The target is a PE domain-containing protein, with this sequence: MSQGFAVDTDAVSRYIAKVEKALVLLRPSYQALVDHDPQKTATWLEDLAGKPPEHSGGPQDFHRACEAFVRESVQLYFELMEKFGYALGNLEKIVSAGNQAMAAYRQRDQEAAERLNKILRKLD

The starting minibinder has this sequence: SKKEREKKRKELRKYVKLILKYLTPEQKKKFKKDVKKLMLFPAVVYGEYNEGSEENIEEEFGLEDD

Folding the sequences together gives this model.
């Protein structure tokens, strides 16, 4: 960031607030994804898919569909976890970096104000 | 890609409907709940979630209560 350039702190604050609103919506959904691991459904269907057709009462197409669904749903789950986690992490980094930048900017403004006050006192 | 995601979604839909044909009522209830929850996540991740998403997923995958 260039020294001596004015920062539009209101614009930065509005942007951070917009990202924080997105996080409020996304965090519960991400936690639900993490907590709703499909492994129970996969395990249950794998048991059905692994039984001989005469034990399950279903045709060969049913068993193939169960095996295919388990494979595809687990793959989808992990792809979603990766994408969702990456997106959420990036948004959290943006908020953290934005808050740090605002705090640093405010500190410089306070220091400038204090230096000016010291100068004015020395003049009288 | 979007095209690849839609292809995989069509395959999942096919498998879900076939599986449902052979499940008992109790197994159907359990499976439908799990599929609905699973398929809400793509809508959220890809920014397509709206107030009608749950109903659209139920209709698409045949998950309505009997």
């Amino acid at each position: 960031m260039s020294q001596g350039f004015a920062v539009d702190t209101d614009a930065v604050s509005r942007y951070i607030a917009k990202v924080e609103k997105a996080l409020v919506l996304l965090r519960p959904s991400y936690q639900a994804l993490v907590d709703h691991d499909p492994q129970k459904t996969a395990t249950w269907l794998e048991d059905l898919a692994g039984k001989p057709p005469e034990h399950s009462g279903g045709p060969q197409d049913f068993h193939r569909a169960c095996e295919a669904f388990v494979r595809e749903s687990v793959q989808l789950y992990f792809e979603l976890m990766e994408k969702f986690g990456y997106a959420l992490g990036n948004l959290e980094k943006i908020v953290s970096a934005g808050n740090q930048a605002m705090a640093a900017y405010r500190q410089r403004d306070q220091e400038a104000a204090e230096r000016l006050n010291k100068i004015l006192r020395k003049l009288d | 890609s979007k095209k690849e995601r839609e292809k995989k979604r069509k395959e999942l839909r096919k498998y879900v409907k076939l599986i449902l044909k052979y499940l008992t009522p109790e197994q159907k209830k359990k499976f439908k709940k799990d599929v609905k929850k699973l398929m809400l996540f793509p809508a959220v991740v890809y920014g397509e979630y709206n107030e009608g998403s749950e109903e659209n997923i139920e209709e698409e995958f045949g998950l309505e209560d009997d």

All structures and binding effects described here are computed predictions, not measurements.

The first trial combines I19T, L23A and D34N. In the binder, Ile19 of the first helix rests against target Phe62, Ala65, Cys66 and Phe69, loop residue Leu23 meets Phe62, and Asp34 of the second helix hydrogen-bonds to target Thr41. Predicted affinity after these mutations is greatly reduced. The variant cannot be placed reliably, so its contacts are unknown, but removing hydrophobic bulk around target Phe62 is a plausible cause.

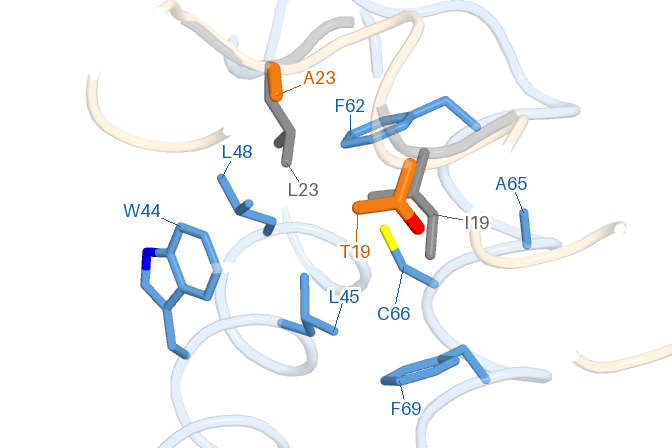
I19T and L23A, overlaid on the earlier pose near target Phe62 and Phe69, with old side chains gray, new ones orange and target residues blue. Only one of the repeated predictions is pictured each time, with dashes for its possible hydrogen bonds; the text follows the consensus of the predictions, so the two can differ.

Trial 2 makes K8T and F41Y in the starting design, where Lys8 forms a salt bridge with target Glu79 and Phe41 lies against target Ala32, Leu33 and His36. Scoring suggests poorer binding. Binder Tyr41 hydrogen-bonds to His36 and the backbone of Ala32 and Leu33, while Thr8 only grazes target Glu72. Losing the salt bridge, along with binder Ile19's contact with target Phe62, may outweigh the new bonds.

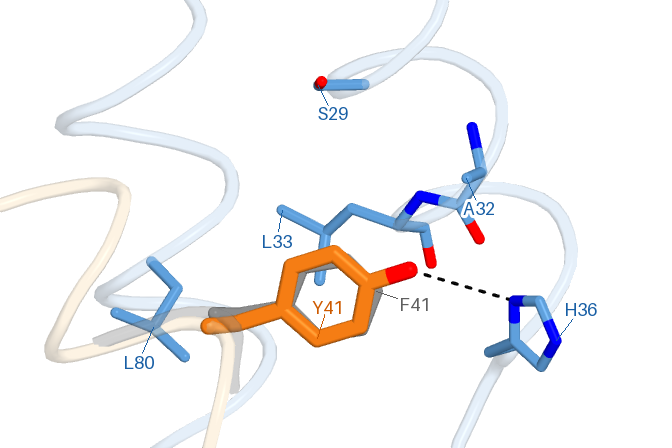
F41Y beside target Ala32, Leu33 and His36.

Trial 3 introduces L23Y and Y46F, replacing residues that touch target Phe62 and Lys83, respectively. Given these mutations, the binder is expected to bind far worse than the starting design. No dependable pose emerges. Tyrosine may crowd the loop, or the hydroxyl at position 46 may matter.

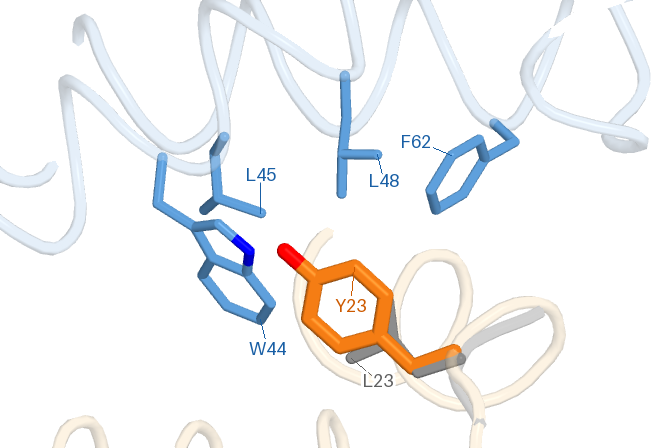
L23Y, overlaid on the earlier pose near target Leu48 and Phe62.

Trial 4 pairs Q27E with D34E in the second helix, where Gln27 contacts target Trp44 and Asp34 bonds to target Thr41. The prediction is an improvement on the starting design, and the variant becomes the current lead. Binder Glu27 reaches target Leu48 as well as Trp44, whereas Glu34 only brushes target His36 and Thr41. The wider contact at position 27 may help, but with a hydrogen bond lost, the contacts do not fully explain the gain.

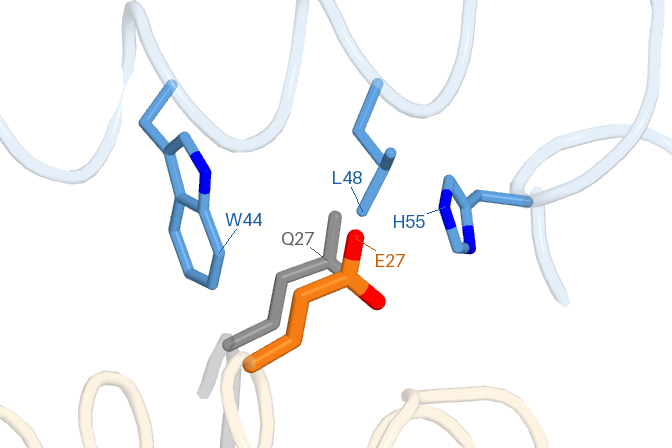
Q27E beside target Trp44 and Leu48.

Trial 5 adds Y22N and L38F to this lead. Binder Tyr22 covers target Gly58, Pro59 and Phe62, and binder Leu38 meets target Ser73 and Leu76. Modelled binding trails that of the current lead. Asn22 keeps Phe62, touches target Ser56 and makes a backbone hydrogen bond with target His55, while Phe38 adds target His36 and Tyr77. These gains may not repay the loss of the ring at position 22 and of binder Glu27's contact with target Trp44.

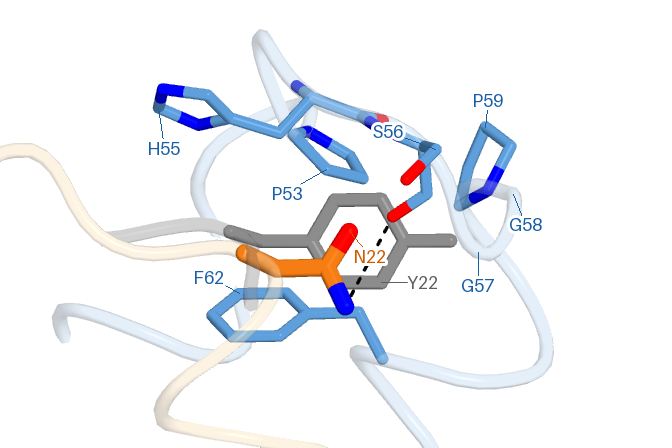
Y22N beside target His55, Ser56 and Phe62.

Trial 6 combines Y15L, P42I and V45I. Binder Tyr15 touches target Ala65, Ala68 and Phe69, Pro42 touches target Leu76 and Leu80, and Val45 touches target Leu80 and Phe84. Computed affinity is reduced. Leu15 keeps the same partners and Ile45 adds target Lys83, but binder positions 38, 39 and 42 all lose Leu76. Bulkier side chains may be holding the second helix away from the target.

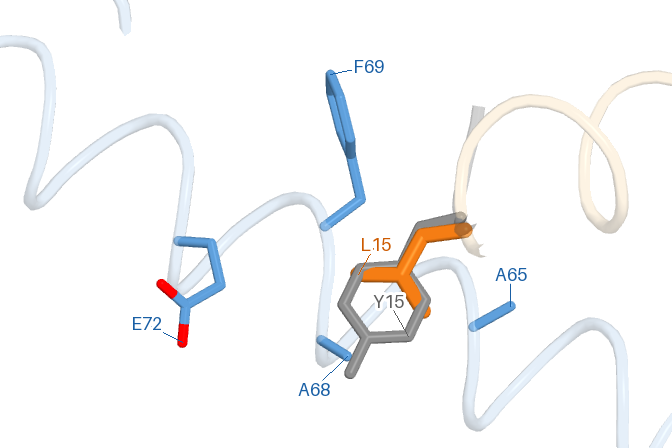
Y15L beside target Ala65, Ala68 and Phe69.

Trial 7 makes R5L, L23R and V45F. Binder Arg5 has no stable partner, Leu23 meets target Phe62, and Val45 meets target Leu80 and Phe84. Scoring suggests much poorer binding. Leu5 skims target Leu76, Arg23 keeps Phe62 and bonds to the backbone of target Lys51, and Phe45 trades Leu80 for target Lys83. Other contacts along the second helix rearrange, so the large ring or the charge in the loop may fit badly.

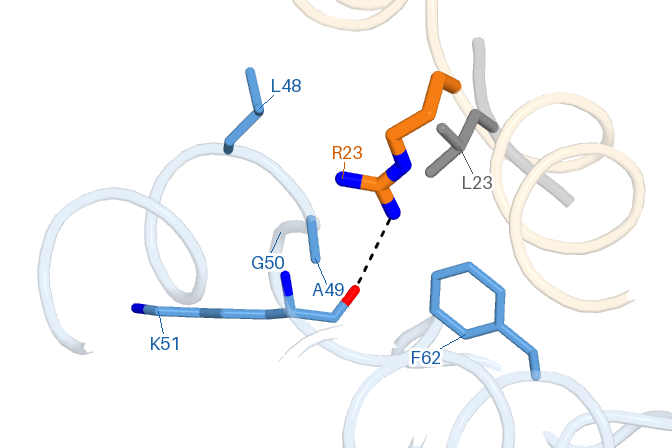
L23R beside target Lys51 and Phe62.

Trial 8 introduces Y22F and F41L, at residues that touch target Gly58, Pro59 and Phe62 and target Ala32, Leu33 and His36, respectively. With these mutations, the binder is predicted to bind worse. Binder Phe22 loses Pro59, and Leu41 keeps Leu33 but exchanges Ala32 and His36 for target Tyr77. The reduced coverage probably costs more than binder Glu34 gains by bonding to target Thr41.

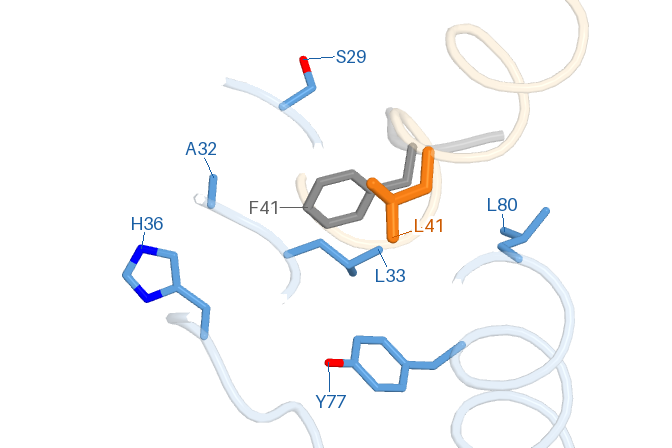
F41L beside target Leu33, His36 and Tyr77.

Trial 9 pairs I19V with F41A. Binder Ile19 spans target Phe62, Ala65, Cys66 and Phe69, while Phe41 covers target Ala32, Leu33 and His36. The predicted result is a large regression from the current lead. Val19 reaches neither target phenylalanine, and Ala41 makes only faint contact with target Leu33 and Leu80. Both shorter side chains probably leave hydrophobic space unfilled.

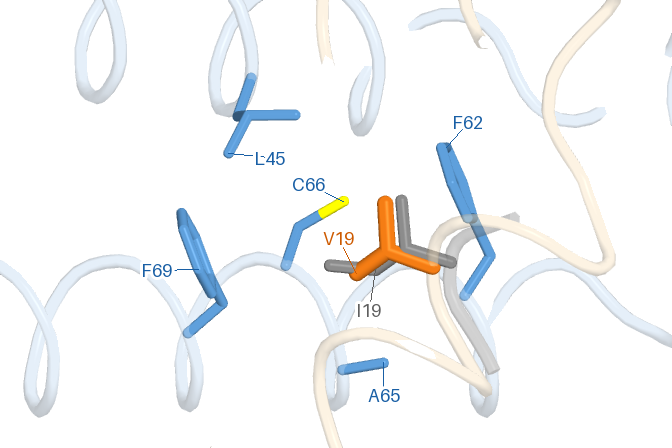
I19V among target Phe62, Ala65, Cys66 and Phe69.

Trial 10 makes L12Q and P42K, where binder Leu12 contacts target Phe69 and Pro42 contacts target Leu76 and Leu80. Predicted binding falls short of the current lead's. Gln12 leaves Phe69 and only grazes target Glu72 and Leu76. Lys42 keeps proline's partners, but neighbouring Phe41 loses target Ala32. Polar side chains seem ill suited to these nonpolar surfaces.

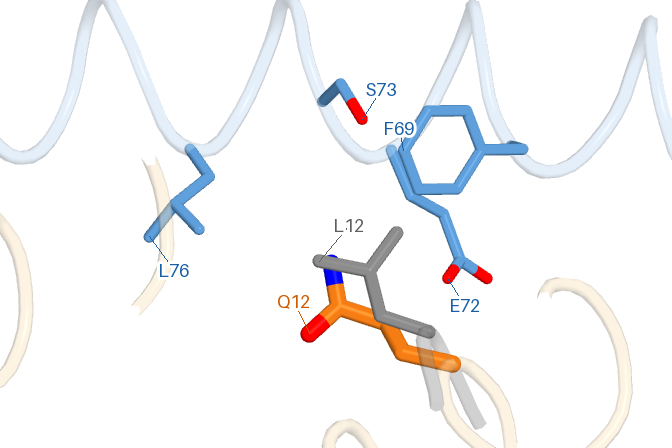
L12Q beside target Phe69, Glu72 and Leu76.

Trial 11 introduces L12Y and F31Y. Both original residues touch target Phe69, and binder Phe31 also meets target Trp44 and Leu45. Expected affinity is sharply reduced. With no trustworthy pose, the cause is uncertain, though there may be little room around Phe69 for a larger side chain or a buried hydroxyl.

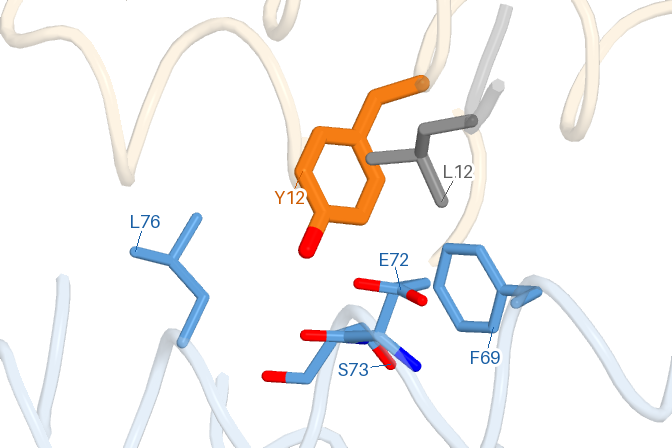
L12Y, overlaid on the earlier pose near target Phe69 and Leu76.

Trial 12 combines L12T, F31R and V35L. Binder Leu12, Phe31 and Val35 surround target Phe69, with Phe31 extending to target Trp44 and Leu45. Scoring suggests weaker binding. The binder shifts, leaving Thr12 without a lasting partner, Arg31 against Trp44 and Leu35 just within reach of it. None retains Phe69, which points to a disrupted hydrophobic cluster.

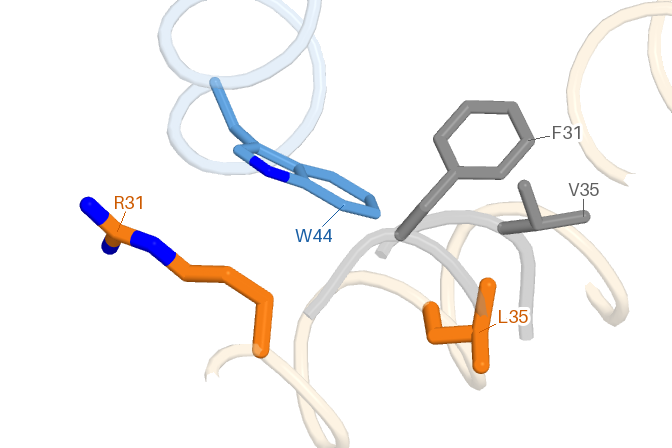
F31R and V35L near target Trp44, with the old binder overlaid on the new pose.

Trial 13 pairs E27V with F31L. Binder Glu27 lies along target Trp44 and Leu48, and Phe31 against target Trp44, Leu45 and Phe69. Given this pair, the binder is expected to bind less well. Val27 keeps the same partners, but Leu31 no longer reaches Leu45. Either the smaller side chain at position 31 or the missing charge at 27 could be responsible.

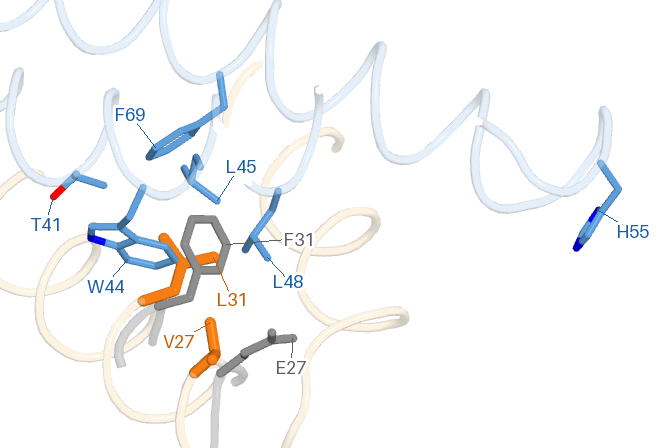
F31L and E27V beside target Trp44, Leu45, Leu48 and Phe69.

Trial 14 makes K30R, F41W and P42A. Binder Lys30 touches target Trp44, Phe41 touches target Ala32, Leu33 and His36, and Pro42 touches target Leu76 and Leu80. The prediction is a large improvement, and this variant becomes the current lead. Trp41 keeps phenylalanine's partners and adds a hydrogen bond to the backbone of target Ser29. Arg30 stays on Trp44, Ala42 retains Leu80, and binder Glu34 now bonds to target His36 and Thr41. Tryptophan offers a broad ring with a hydrogen-bond donor, and replacing proline may relax the helix, but their contributions cannot be separated from each other or from arginine's.

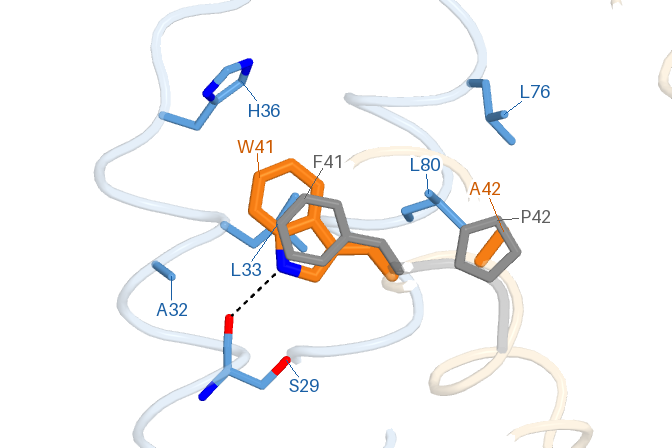
F41W and P42A beside target Ser29, Leu33, His36 and Leu80.

Trial 15 adds L12I, I19V and E27Y to the new lead. Binder Leu12 meets target Phe69, Ile19 spans target Phe62, Ala65, Cys66 and Phe69, and Glu27 meets target Trp44 and Leu48. Modelled binding falls far behind that of the current lead. Ile12 adds target Glu72 and Leu76, and Tyr27 keeps the same partners. However, Val19 again loses both phenylalanines, and binder Trp41 loses its bond to target Ser29. The parallel with trial 9 suggests that isoleucine's extra carbon matters, though neither trial isolates it.

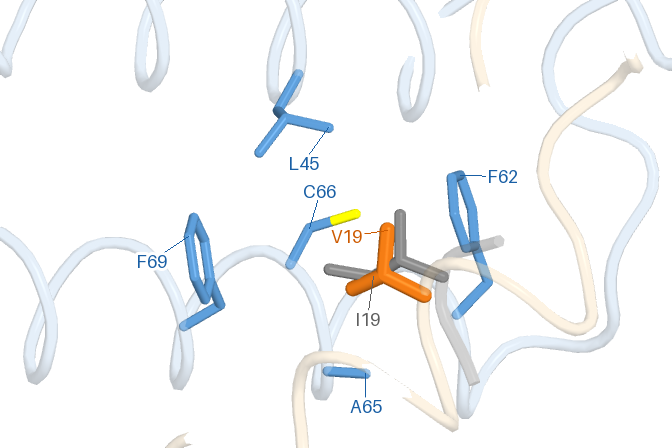
I19V beside target Phe62, Ala65, Cys66 and Phe69.

Trial 16 introduces I19A and Y22T. Binder Ile19 occupies that same site between target Phe62 and Phe69, while Tyr22 now covers target Ser56, Gly57, Gly58 and Phe62. Predicted affinity is greatly reduced. Ala19 has only a glancing contact with Phe62, and Thr22 keeps Ser56 and Phe62 but loses the glycines. The first helix probably offers too little surface to sit firmly.

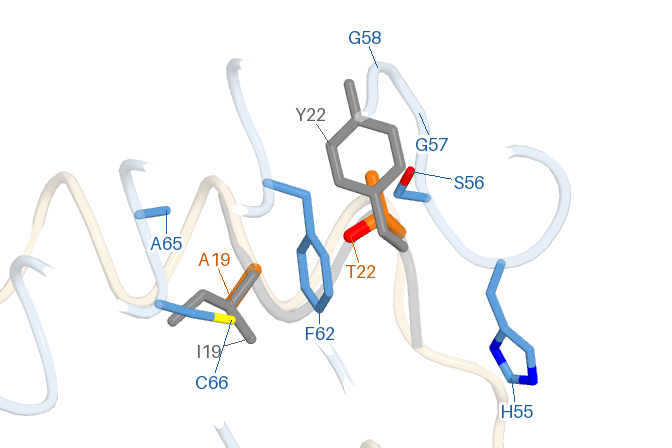
Y22T and I19A beside target Ser56, Gly58, Phe62 and Cys66.

The best design overall comes from trial 14. It carries Q27E, K30R, D34E, F41W and P42A, has a confidently modelled interface, and is predicted to bind far better than the start. Its sequence is: SKKEREKKRKELRKYVKLILKYLTPEEKKRFKKEVKKLMLWAAVVYGEYNEGSEENIEEEFGLEDD

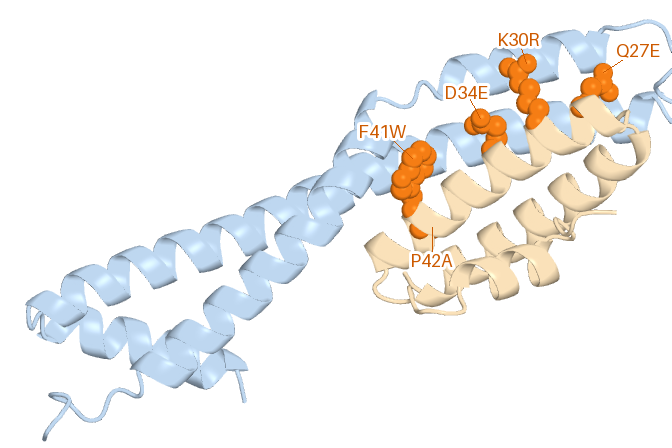
The final complex, with the target pale blue, the binder pale orange and side chains that differ from the start as orange spheres.

Against this target, the predictions favor close hydrophobic packing around target Phe62 and Phe69, although every trial combines mutations, so single-position preferences remain inferences. Binder Ile19 and Phe31 appear central, supported by Leu12, Val16, Leu23 and Val35, with Tyr22 covering the adjacent target loop. Along the binder's second helix, the favored combination places Glu27 and Arg30 against target Trp44, and Glu34 within bonding reach of target His36 and Thr41. It also has tryptophan at position 41, bonded to the backbone of target Ser29, and compact nonpolar residues at 42 and 45 against target Leu80. The predictions disfavor variants that shrink binder positions 19, 22, 31 or 41, put polar or charged groups at 12, 23 or 31, or add bulk at 42 or 45. Extra hydrogen bonds seem to offer little when the hydrophobic fit is lost.